# Exploring an antibody interface with RBM12

The starting design is an antibody Fv that sits against strands and loops of a domain from human RNA-binding protein 12 (RBM12).

Target sequence: FCVYLKGLPFEAENKHVIDFFKKLDIVEDSIYIAYGPNGKATGEGFVEFRNEADYKAALCRHKQYMGNRFIQVHPITK

Starting design: VH: QVQLVQSGAEVKKPGASVKVSCKASGYTFTSYYMNWVRQAPRQGLEWMGMIQPSEDETRYAQKFKDRVTMTRDTSTSTVYMELSSLRSEDTAVYYCARSGRDTGDYYFDYWGQGTLVTVSS VL: DIVMTQTPLSLSVTPGQPASISCRSSESLLYTDGETWFYWYLHKPGQPPQLLIYLGSNRASGVPDRFSGSGSGTDFTLKISRVEAEDVGVYYCMQGIELPITFGGGTKVEIK

Residues are numbered sequentially along each chain. All structures and binding changes here are computed predictions, not experimental observations.

Target Tyr65 is surrounded by heavy-chain Tyr33, Met50, Arg59 and Tyr106 and light-chain Leu99. Target Phe70 rests against light-chain Tyr31 and Trp37. Salt bridges join light-chain Glu98 to target Arg69 and heavy-chain Glu57 to target Lys22.

Each trial modifies the best design so far, called the template, and is compared with it.

## Light-chain Leu99Tyr

What does an aromatic ring do at this CDR-L3 position?

Result: The substitution is expected to hurt. Leucine nestles against target Tyr65 and Asn68, and its backbone hydrogen-bonds to that of Asn68. The variant cannot be placed reliably, so crowding by the ring is only a possible explanation.

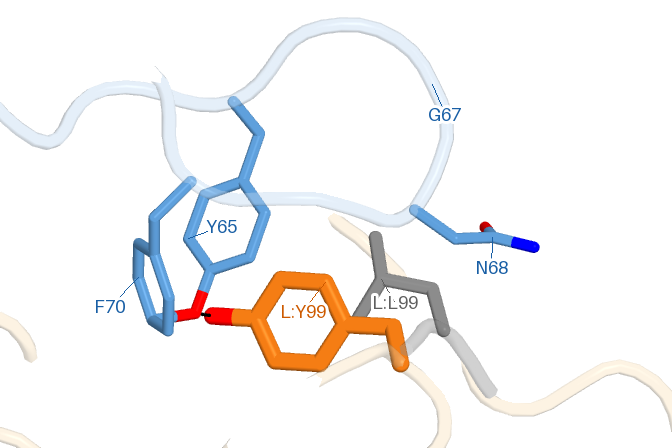
Light-chain Leu99Tyr, with the old side chain gray, the new one orange, and target Tyr65, Gly67, Asn68 and Phe70 blue. In every panel, a dashed line is a polar contact in that particular model; the description keeps to bonds found in a majority of the models.

## Light-chain Ile101Phe

How does phenylalanine fare further along CDR-L3?

Result: Predicted binding is about the same. Like isoleucine, it only grazes target Tyr65. Elsewhere, the light-chain Thr32 backbone gains a hydrogen bond to target Lys6, while heavy-chain Tyr33 loses its packing against target Tyr65.

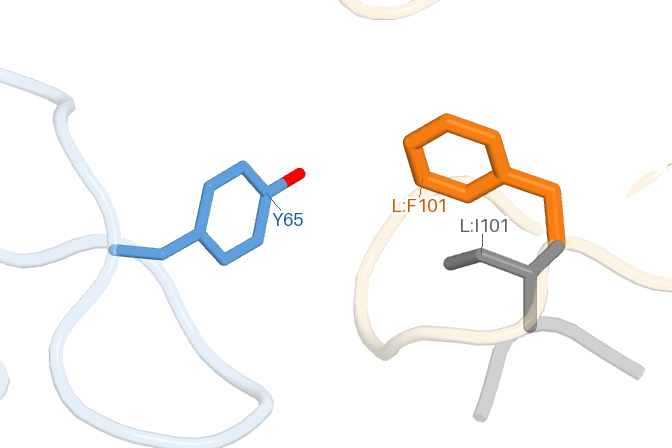
Light-chain Ile101Phe beside target Tyr65.

## Light-chain Ile101Trp

What about tryptophan in the same place?

Result: This variant is predicted to bind worse. No dependable structure shows what replaces isoleucine's faint contact with target Tyr65, though the double ring may be too large.

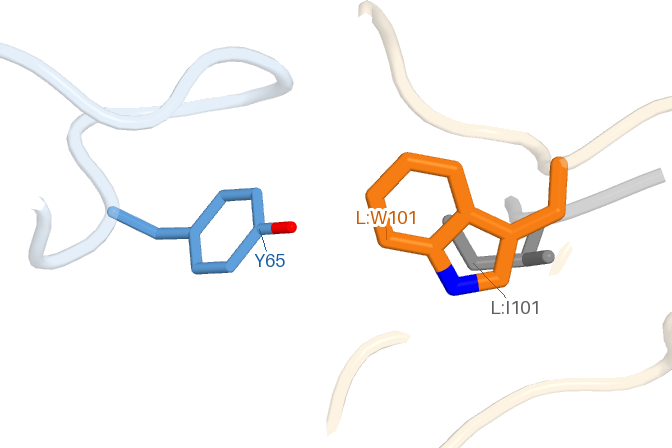
Light-chain Ile101Trp with target Tyr65.

## Light-chain Ile101Tyr

And how does tyrosine compare with isoleucine here?

Result: It is expected to help, and it enters the template. A glancing contact becomes a hydrogen bond to target Tyr65. The changes elsewhere match those seen with phenylalanine, which points to tyrosine's hydroxyl as the useful difference.

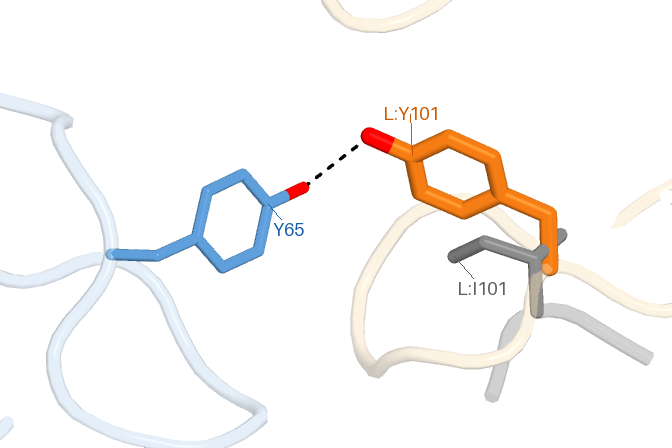
Light-chain Ile101Tyr next to target Tyr65.

## Light-chain Leu99Gln

What happens when this CDR-L3 leucine becomes polar?

Result: The design is expected to be a much weaker binder. Its placement is uncertain, but glutamine plausibly replaces leucine's nonpolar fit against target Tyr65 and Asn68 poorly. Together with the tyrosine variant, this suggests that both shape and greasiness matter.

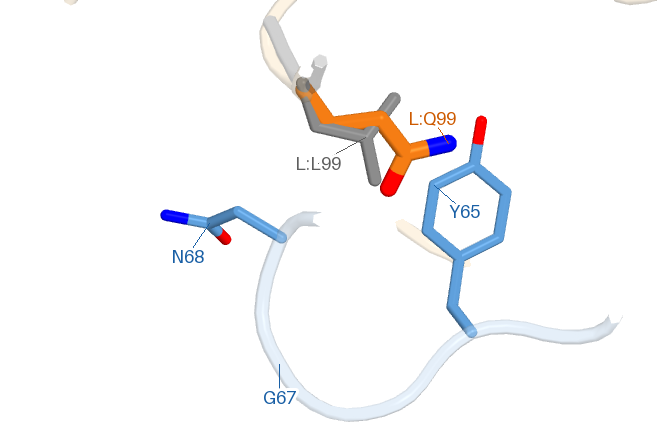
Light-chain Leu99Gln with target Tyr65, Gly67 and Asn68.

## Heavy-chain Met50Ile

Does a branched side chain suit this CDR-H2 position?

Result: The variant is predicted to bind worse. Methionine lies against target Tyr65, which the shorter, stiffer isoleucine hardly reaches. Heavy-chain Tyr33 regains its packing there, apparently without compensating, and light-chain Asp33 stops packing against target Lys63.

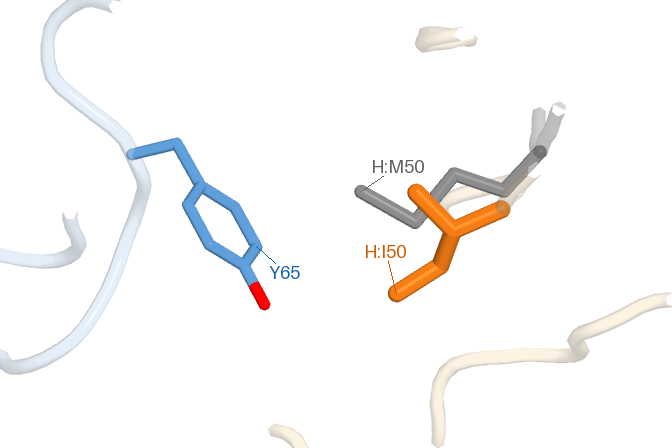
Heavy-chain Met50Ile beside target Tyr65.

## Light-chain Gly96Ser

What comes of giving this CDR-L3 glycine a small side chain?

Result: Serine is expected to help and is carried forward. Both residues merely brush target Phe70, so the contacts do not explain the gain. Serine might steady the loop by restricting its backbone.

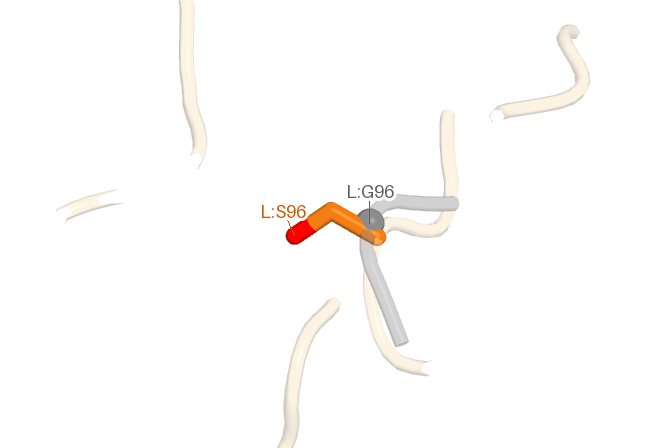
Light-chain Gly96Ser, with no target residue near enough to draw.

## Light-chain Glu27Gln/Trp37Ser

How does CDR-L1 respond to a neutral amide and a smaller side chain?

Result: Predicted binding hardly changes, and the template stays. Light-chain residue 27 skims target Arg69 either way, while serine gives up tryptophan's packing against target Lys63 and Phe70. New salt bridges may offset that loss, linking light-chain Glu35 to target Lys63 and heavy-chain Glu55 to target Lys23.

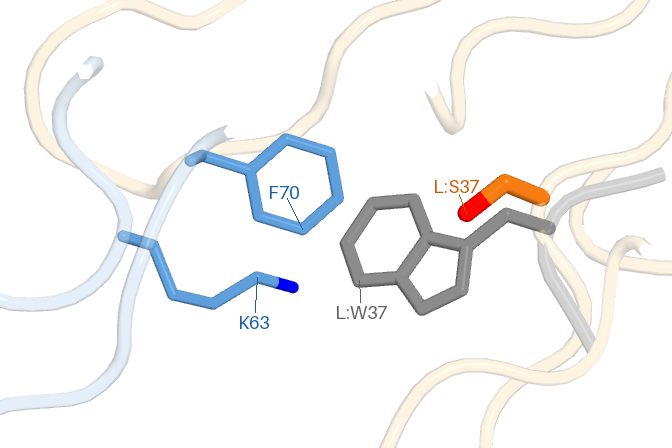
Light-chain Trp37Ser with target Lys63 and Phe70.

## Heavy-chain Gly104Tyr/light-chain Ile97Asp

What follows from adding a ring to CDR-H3 and a charge to CDR-L3?

Result: The pair is expected to hurt greatly. In the template, the glycine has only marginal contact with target Lys63, as does the isoleucine with target Arg69 and Phe70. The variant has no trustworthy bound structure, and neither substitution can be singled out.

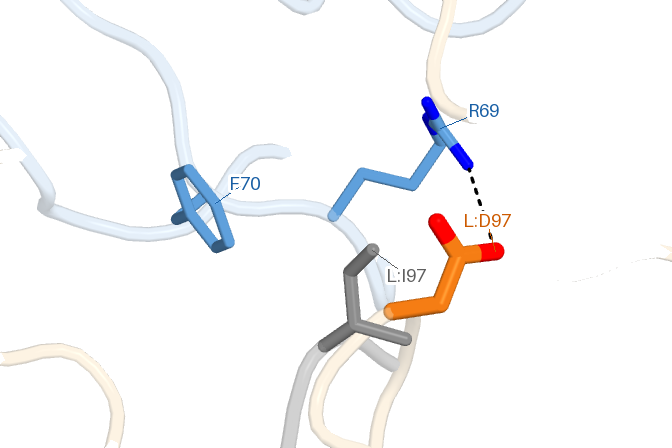
Light-chain Ile97Asp with target Arg69 and Phe70.

## Heavy-chain Arg101Trp/light-chain Trp37Tyr

How do new aromatic residues in CDR-H3 and CDR-L1 fare together?

Result: This design is expected to be a stronger binder and becomes the template. Where arginine scarcely met target Gln64, heavy-chain Trp101 packs against it and hydrogen-bonds through both backbone and side chain. Light-chain Tyr37 preserves the packing against target Lys63 and Phe70, and its hydroxyl adds a hydrogen bond to Lys63.

That lysine also gains a bond to the heavy-chain Gly104 backbone, while losing its salt bridge with light-chain Asp33. Either substitution, or both, could account for the gain.

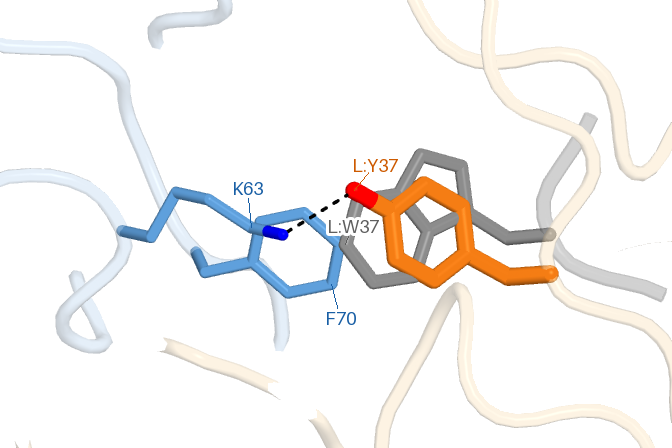
Light-chain Trp37Tyr beside target Lys63 and Phe70.

## Heavy-chain Arg59Asn

What does a shorter, neutral residue do at this CDR-H2 site?

Result: The variant is predicted to bind about as well, so arginine stays. Arginine lies against target Tyr65 and hydrogen-bonds to the backbones of target Tyr65 and Gly67, whereas asparagine makes no lasting contact. A salt bridge gained between heavy-chain Glu57 and target Lys22 may compensate.

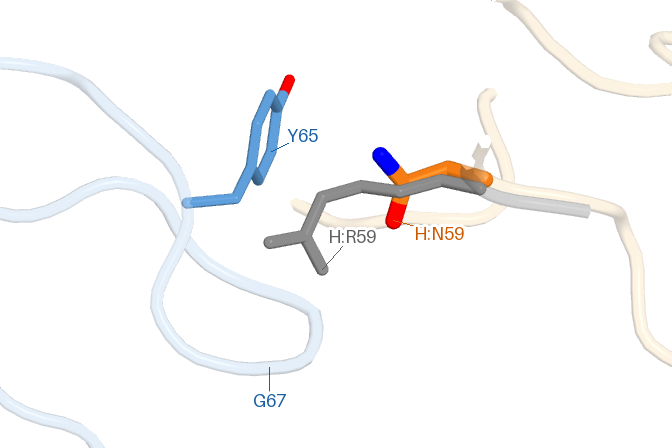
Heavy-chain Arg59Asn with target Tyr65 and Gly67.

## Heavy-chain Thr103Tyr/light-chain Ser96Tyr

What if CDR-H3 and CDR-L3 each take another tyrosine?

Result: The design is predicted to bind far worse. Heavy-chain residue 103 trades a faint contact with target Lys63 for equally faint ones with Leu59 and His62. Light-chain residue 96 still only grazes target Tyr65 and Phe70. Meanwhile, heavy-chain Trp101 loses its hydrogen bonds to target Gln64, suggesting that added bulk at either site shifts CDR-H3.

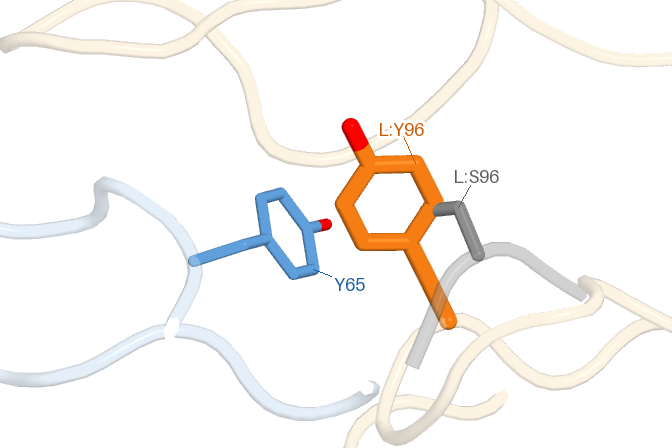
Light-chain Ser96Tyr near target Tyr65.

## Light-chain Tyr37Trp/Ser96Ile

How does restoring the CDR-L1 tryptophan combine with isoleucine in CDR-L3?

Result: A much weaker binder is expected. Tryptophan keeps the packing against target Phe70 but loses tyrosine's hold on target Lys63, and isoleucine engages the target no more than serine did. Heavy-chain Trp101 also lets go of target Gln64. Bulk at light-chain position 96 is a suspect shared with the previous trial, although neither isolates it.

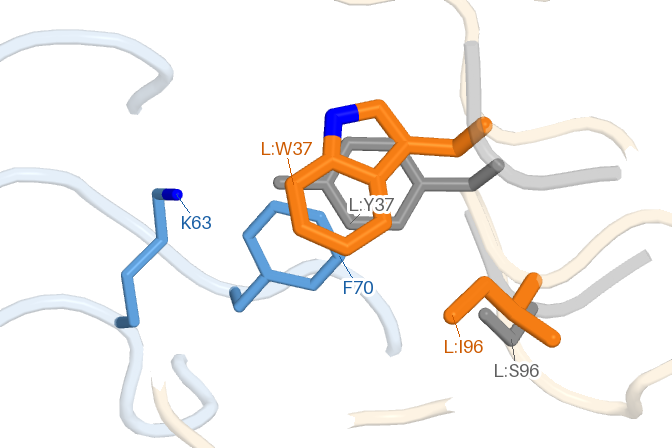
Light-chain Tyr37Trp/Ser96Ile with target Lys63 and Phe70.

## Heavy-chain Trp101Gln

What changes when glutamine replaces the CDR-H3 tryptophan?

Result: Little difference in binding is predicted, and the template is retained. Glutamine keeps the backbone hydrogen bond to target Gln64 but loses the side-chain bond and packing. The tryptophan ring therefore seems dispensable.

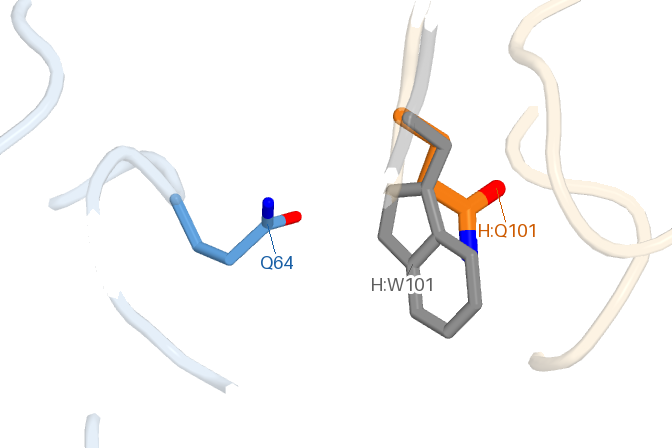
Heavy-chain Trp101Gln beside target Gln64.

## Heavy-chain Arg101Trp with light-chain Trp37Tyr/Gly96Ser/Ile101Tyr

The best design overall carries these substitutions. It is predicted to bind far better than the start, with a confidently modelled interface.

Final design: VH: QVQLVQSGAEVKKPGASVKVSCKASGYTFTSYYMNWVRQAPRQGLEWMGMIQPSEDETRYAQKFKDRVTMTRDTSTSTVYMELSSLRSEDTAVYYCARSGWDTGDYYFDYWGQGTLVTVSS VL: DIVMTQTPLSLSVTPGQPASISCRSSESLLYTDGETYFYWYLHKPGQPPQLLIYLGSNRASGVPDRFSGSGSGTDFTLKISRVEAEDVGVYYCMQSIELPYTFGGGTKVEIK

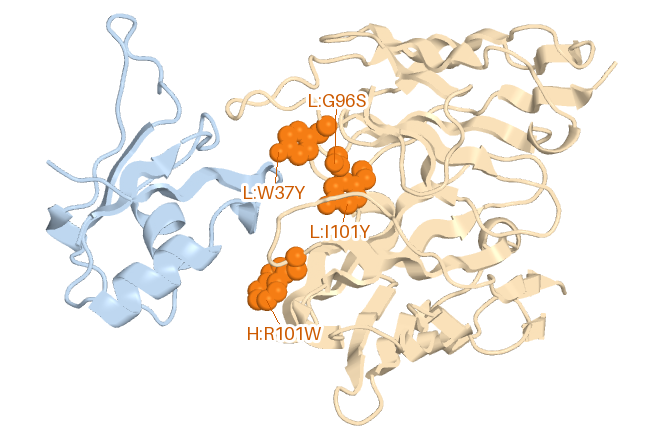
The whole final complex, with the target pale blue, the binder pale orange and side chains that differ from the start as orange spheres.

## What this target wants from a binder

The predictions favor a close, largely nonpolar fit around target Tyr65: leucine at light-chain 99, methionine's reach at heavy-chain 50, and a hydrogen-bonding tyrosine at light-chain 101.

Around target Lys63, Gln64 and Phe70, the favored design combines tyrosine at light-chain 37, a small serine at light-chain 96, and backbone hydrogen bonds from heavy-chain 101 and 104. The side chains at heavy-chain 59 and 101 appear more negotiable, tolerating asparagine and glutamine respectively.

The predictions argue against tyrosine or glutamine at light-chain 99, tryptophan at light-chain 101, and isoleucine at heavy-chain 50. Bulky residues at light-chain 96 and the heavy-chain Gly104Tyr/light-chain Ile97Asp combination also look risky, though that evidence comes only from paired substitutions. A position that hardly contacts the target is not necessarily free to change.